User: How can a small helical binder cover exposed aromatic rings while also satisfying the backbone groups and lysines of a neighboring loop? That is the problem posed by this site on a transposase putative helix-turn-helix domain-containing protein from Gammaproteobacteria.

The target sequence is: MNTKRAYKERFFPTPEQETLLAQSFGCARFVYNNTLRFRTDAYYKDGKSISHSEAEKRLVSLKKEFLWLNDISSVLLQQCLRDQQEAFKNFWSGRAKYPNFKKKHSNKVSG

The starting minibinder is: SPAEDQEAAKRKIMRLLAQAEPPETEAEQEAAVDRIVSAIRRDFEVSDDDERSFRSFLRRQLPPQ

Predicted starting complex, target first:
Amino acid sequence: MNTKRAYKERFFPTPEQETLLAQSFGCARFVYNNTLRFRTDAYYKDGKSISHSEAEKRLVSLKKEFLWLNDISSVLLQQCLRDQQEAFKNFWSGRAKYPNFKKKHSNKVSG
Amino acid sequence: SPAEDQEAAKRKIMRLLAQAEPPETEAEQEAAVDRIVSAIRRDFEVSDDDERSFRSFLRRQLPPQ
Repeated sequence: MNTKRAYKERFFPTPEQETLLAQSFGCARFVYNNTLRFRTDAYYKDGKSISHSEAEKRLVSLKKEFLWLNDISSVLLQQCLRDQQEAFKNFWSGRAKYPNFKKKHSNKVSG
Repeated sequence: SPAEDQEAAKRKIMRLLAQAEPPETEAEQEAAVDRIVSAIRRDFEVSDDDERSFRSFLRRQLPPQ
């Protein structure tokens, strides 16, 4: 026998949903910050621009080292990597005018 | 040369981002952005429009918790 159910969508998270959302944001922030550091260190030290593929490989390594990253959505973590890649592309080579940094002090050598 | 200036600026920006502590609040985010912009402006000329674009980029790299 089929009973018709009145179902209301939940617009306010339960305490358990709030906990999961907080964990998901924390994991996403950790991955974003770790990968940012990876990109900036590689460029600062070696002049290497990290590709999106390399960032994805690093995420695989992070998931092996920090097992709690496996408790949340892989889609969320992958989106963090895509957002970061997009921000770098837009800033360094995007359609918006690339900022022009002109060194204030010429390379004058006294001697 | 302009190309050398851009590379030097990018190198410094990446170093400053690598050293920045992730902010916990919007106030900490703005302070971190301000510090990076100030450090860059010590060595490089940046127009007001370019600074706005640069600040927007920095905020995206330093989202608050």

Advisor: The structures and outcomes described here are model predictions, unverified by measurement. Initially, binder A9, I13, I40, F44, V46 and F54 surround target F101, while binder F57 meets target A87, F88 and F91. Binder D5, Q6, D43 and E45 hydrogen-bond to the target loop's backbone.

User: What do D43R and P64A do in the first trial?

Advisor: The pair ranks far worse than the parent sequence, the best design so far. Both binder residues hydrogen-bond through their backbones, D43 to target K104 and P64 to target R29. The variant has no reliable placement, so contacts cannot explain the loss.

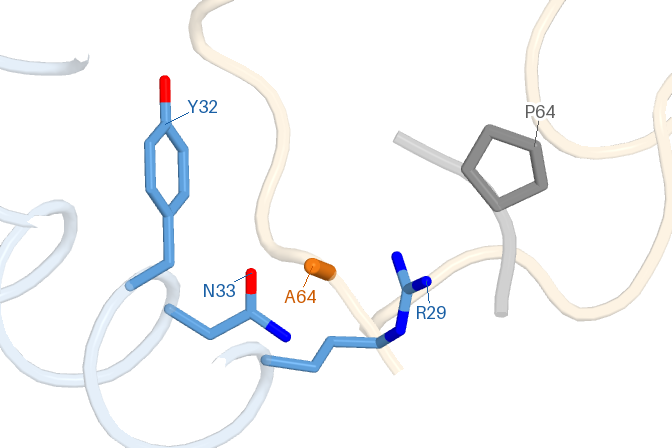
P64A is overlaid on the parent pose near target R29, Y32 and N33, with the old side chain gray, the new one orange and target residues blue. The close-ups each come from a single predicted structure, whose polar contacts are dashed; some don't hold up in repeat predictions, and the text doesn't count them.

User: What about K10E and L17N in helix 1?

Advisor: They are predicted to bind worse. Binder K10 originally rests against target Y43 and W92, and L17 against target T40. The variant sits differently: E10 touches target L21 and L76 and hydrogen-bonds to S24, while N17 meets target F25. Shorter polar side chains may suit the original surface poorly.

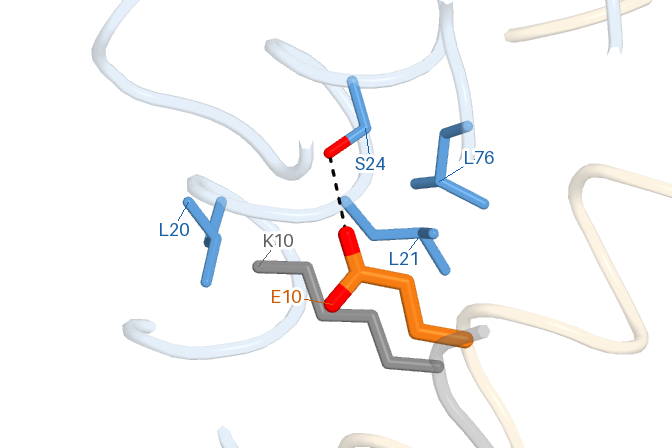
K10E appears near target L20, L21, S24 and L76, with the old binder overlaid on the new pose.

User: And the loop substitutions E45D and Q61E?

Advisor: They underperform badly in silico. In the parent sequence, E45 pairs backbones with target K102, and Q61 hydrogen-bonds to target Y32 beside L36 and F88. The new pose is uncertain, but a charge beside those hydrophobic residues could be costly.

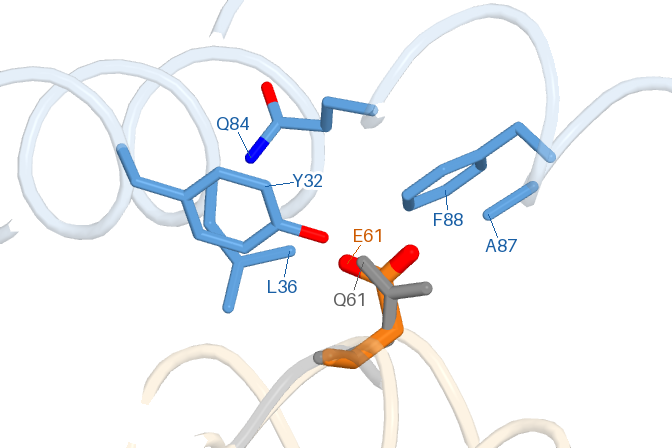
Q61E is overlaid on the parent pose near target Y32, L36, Q84, A87 and F88.

User: How do F44K and E45K fare?

Advisor: They are predicted to destabilize the complex greatly. Binder F44 lies along target F101, K102 and K103, with E45 against target K104. No dependable pose emerges, plausibly because ring packing is lost and two lysines face an already positive loop.

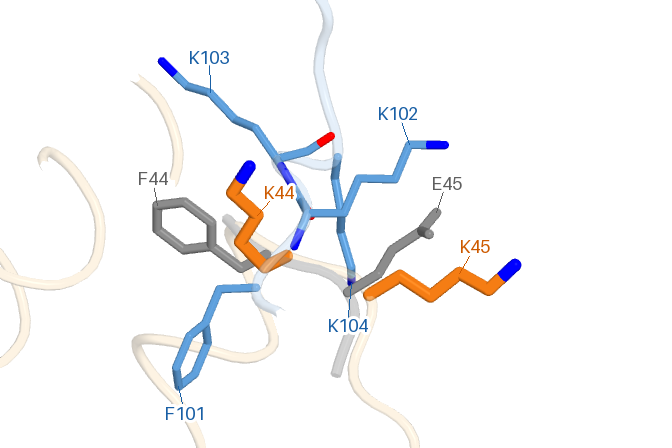
F44K and E45K are overlaid on the parent pose beside target F101 through K104.

User: What happens with E45R and Q61R?

Advisor: This trial ranks far worse, with no trustworthy pose. R45 might repel target K104, and R61 might fit poorly where glutamine meets target Y32, L36 and F88.

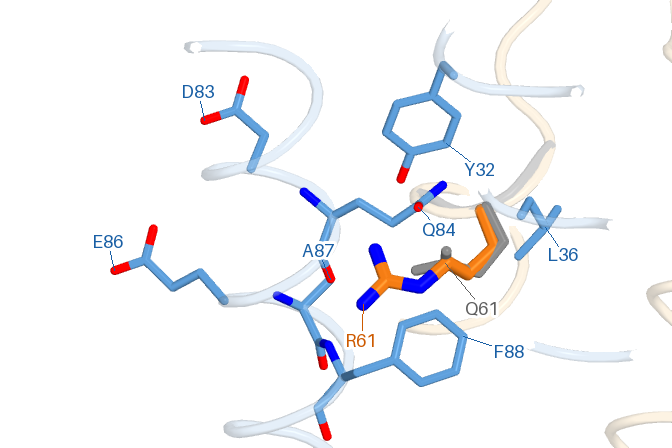
Q61R is overlaid on the parent pose near target Y32, L36, A87 and F88.

User: What about D50P and F57L in helix 3?

Advisor: Together they are predicted to be strongly deleterious. Binder D50 hydrogen-bonds to the backbone of target N100, and F57 covers target A87, F88 and F91. The new contacts are unclear, though proline lacks aspartate's polar side chain and leucine offers less surface than phenylalanine.

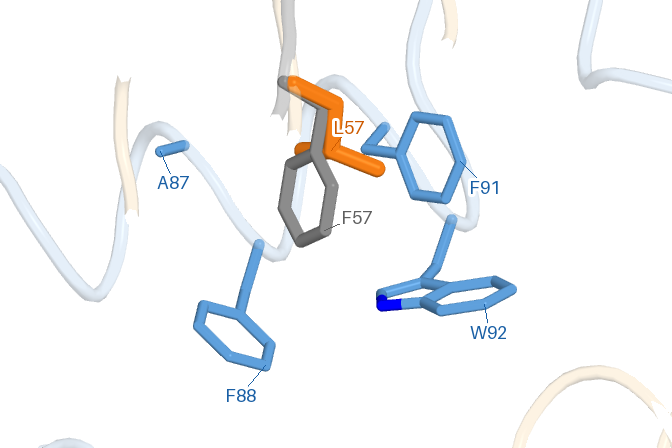
F57L is overlaid on the parent pose near target A87, F88, F91 and W92.

User: And D5H with I40V?

Advisor: The variant underperforms in silico and cannot be placed reliably. Histidine may disturb the hydrogen bond from binder D5 to the target K103 backbone, while valine trims a side chain that touches target F101.

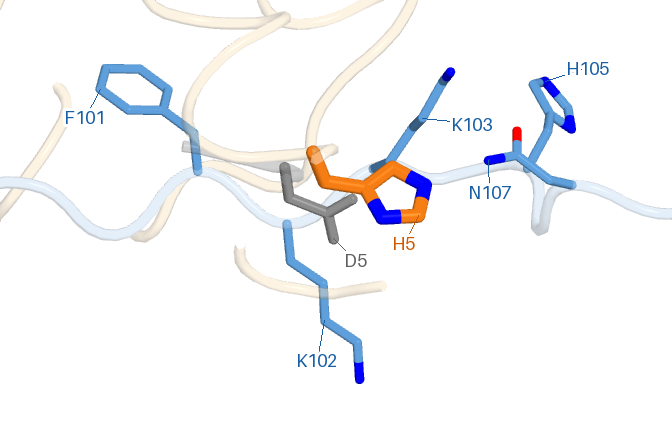
D5H is overlaid on the parent pose near target F101, K102, K103, H105 and N107.

User: What do M14L and P63K do?

Advisor: They are predicted to bind much worse. Binder M14 fits among target T40, Y43 and F88, whereas P63 only grazes target R29 and Y32. With the pose unresolved, a poor fit of branched leucine and repulsion between lysine and target R29 are both possible.

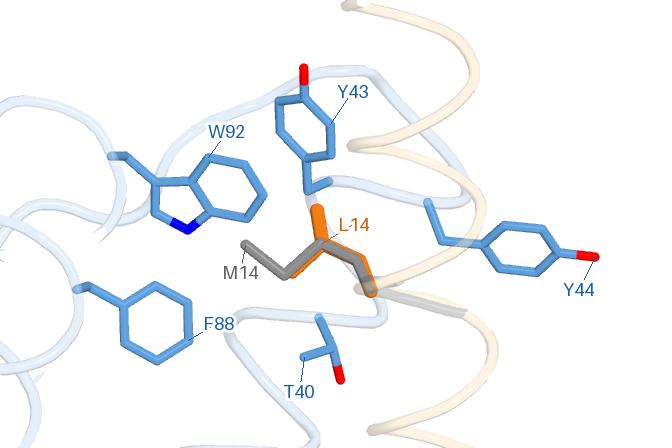
M14L is overlaid on the parent pose near target T40, Y43, Y44, F88 and W92.

User: How about A18S and F54L?

Advisor: This pair greatly outperforms in silico and is carried into the parent sequence. Binder S18 keeps alanine's backbone hydrogen bond to target R37 but loses its packing against T40. Binder L54 retains contact with target F91 and gives up F101. These contacts do not explain the gain, and neither substitution can be credited alone.

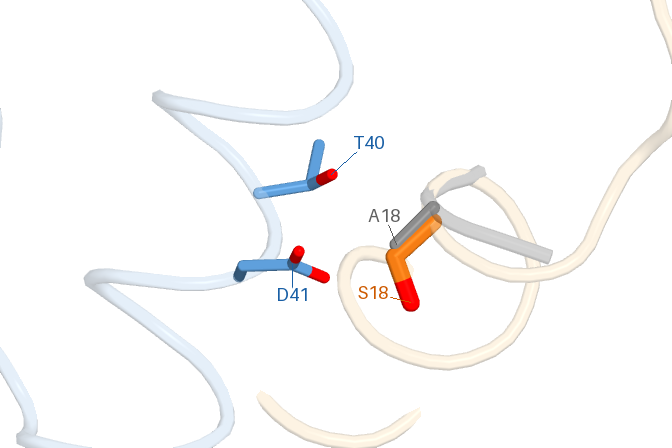
A18S is shown beside target T40 and D41.

User: What follows from E7L and F57Y?

Advisor: They rank far worse than the new parent sequence, leaving the placement uncertain. Leucine cannot reproduce the hydrogen bond from binder E7 to target Y43. Tyrosine may push a hydroxyl into the hydrophobic patch of target A87, F88, F91 and W92.

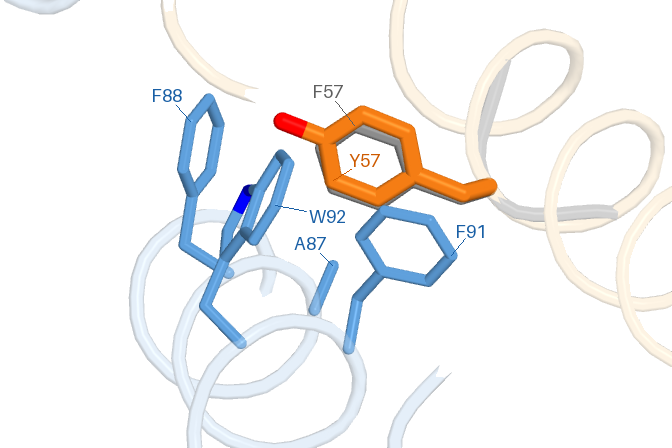
F57Y is overlaid on the parent pose near target A87, F88, F91 and W92.

User: And Q6A with K10M?

Advisor: The combination is predicted to be highly deleterious. Binder Q6 hydrogen-bonds to the backbone of target P99 and F101, while K10 lies against target Y43 and W92. The variant's contacts are unreliable, but alanine's lack of a side-chain amide may matter.

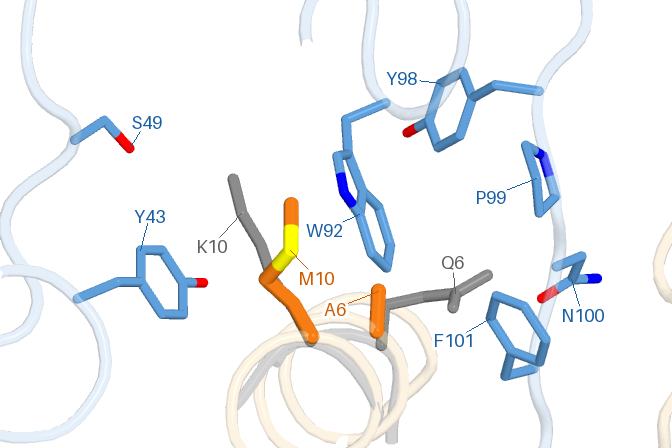
Q6A and K10M are shown with target Y43, W92 and Y98 through F101.

User: What about R11K and R15E?

Advisor: They rank worse. Both new side chains touch target Y44, but the hydrogen bond from binder R11 to its backbone disappears, which may contribute.

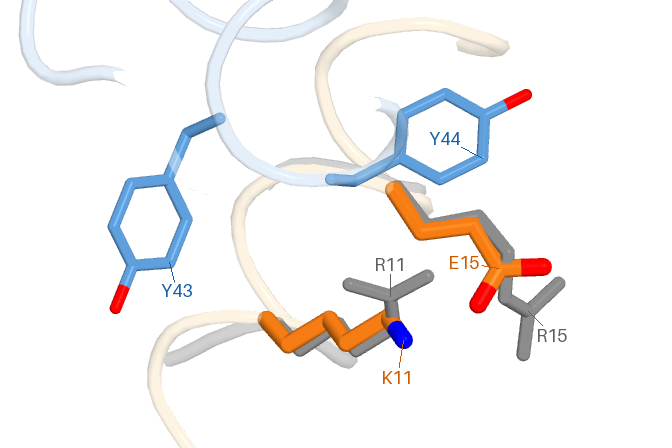
R11K and R15E are shown beside target Y43 and Y44.

User: How does K10M fare with Q61P?

Advisor: This variant is predicted to bind far better and becomes the parent sequence. Binder M10 keeps lysine's contacts with target Y43 and W92 and adds F91 and R95, plausibly because a flexible, uncharged chain suits those rings. Binder P61 trades glutamine's contacts for packing against target Y32 and a backbone hydrogen bond to R29. Elsewhere, binder E24 gains a salt bridge to target R29, and I13 shifts from target W92 to F91. Since K10M also appears in a losing pair, its value may depend on the accompanying substitution.

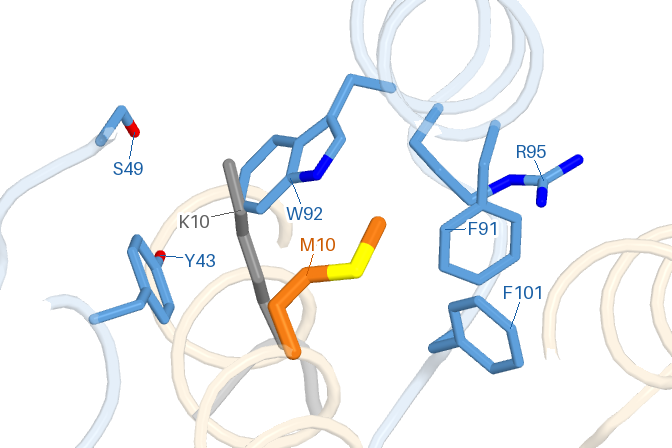
K10M is shown among target Y43, S49, F91, W92, R95 and F101.

User: What do R42H and L54Y do?

Advisor: They underperform severely in silico, with no convincing pose. Binder R42 only brushes target K104, while L54 sits against target F91. Tyrosine might crowd that spot, consistent with the earlier gain on replacing phenylalanine, though neither trial isolates position 54.

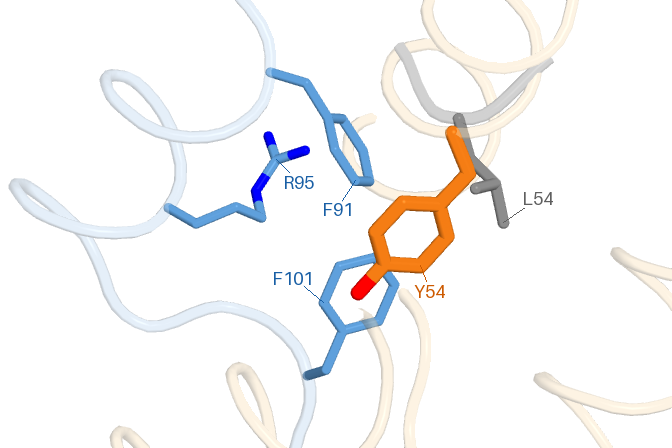
L54Y is overlaid on the parent pose near target F91, R95 and F101.

User: And Q6A with P61L?

Advisor: They are predicted to destabilize the complex substantially. Binder A6 touches target Y98 but loses glutamine's hydrogen bonds to the backbone of R95, N100 and F101. Binder L61 reaches target L36, Q84, A87 and F88, while binder positions 61 and 23 lose their backbone bonds to target R29. The new packing apparently fails to compensate.

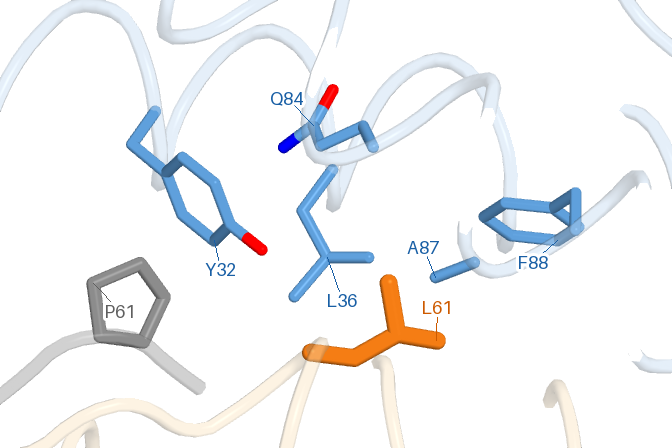
P61L appears near target Y32, L36, Q84, A87 and F88, with the old binder overlaid on the new pose.

User: What about R59T and R60K?

Advisor: This trial ranks far worse. Binder R59 hardly reaches target Y32, but R60 hydrogen-bonds to target N33 and leans on L36. Lysine may not reproduce that geometry, although the variant's pose is too uncertain to tell.

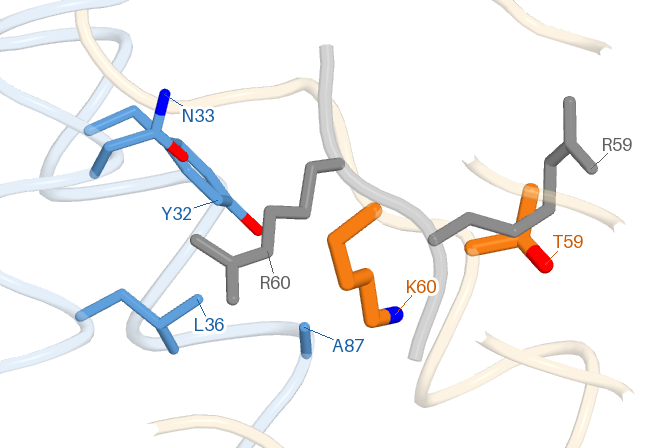
R59T and R60K are overlaid on the parent pose near target Y32, N33, L36 and A87.

User: How do E7D and F57M fare?

Advisor: They are predicted to bind much worse, without a settled pose. Binder E7 now only skims target Y43, so losing the F57 ring against target A87, F88 and F91 seems the likelier cause.

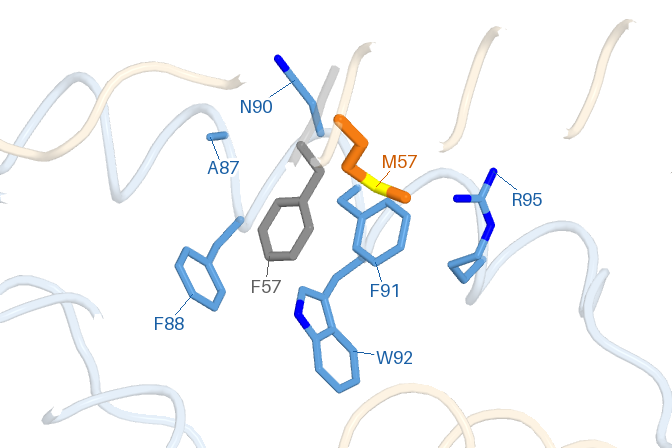
F57M is overlaid on the parent pose near target A87, F88, F91 and W92.

User: Which design ranks best overall?

Advisor: The one carrying K10M, A18S, F54L and Q61P, which ranks far better than the start and has a confidently predicted interface.

Its sequence is: SPAEDQEAAMRKIMRLLSQAEPPETEAEQEAAVDRIVSAIRRDFEVSDDDERSLRSFLRRPLPPQ

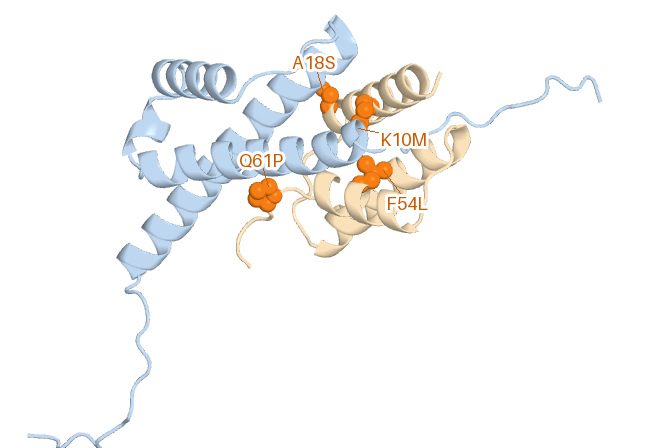
The whole final complex shows the target in pale blue and the binder in pale orange, with substituted side chains as orange spheres.

User: What does this target want from a binder?

Advisor: The predictions favor a hydrophobic center, with binder M10 and M14 against target Y43 and W92, binder L54 and F57 against target F91, and binder I13, I40 and F44 around target F101. Around it they favor polar partners: binder D5 and Q6 for the target loop's backbone, R11 for the backbone of target Y43 and Y44, S18 for target T40 and D41, and R60 for target N33. Binder E24 and D50 form salt bridges with target R29 and R95, respectively, and P61 sits against target Y32.

They disfavor removing the amide at binder position 6, replacing F57 with leucine, tyrosine or methionine, and adding positive charge at positions 43 to 45 beside the target's lysines. Because every trial pairs two substitutions, these individual preferences remain inferences.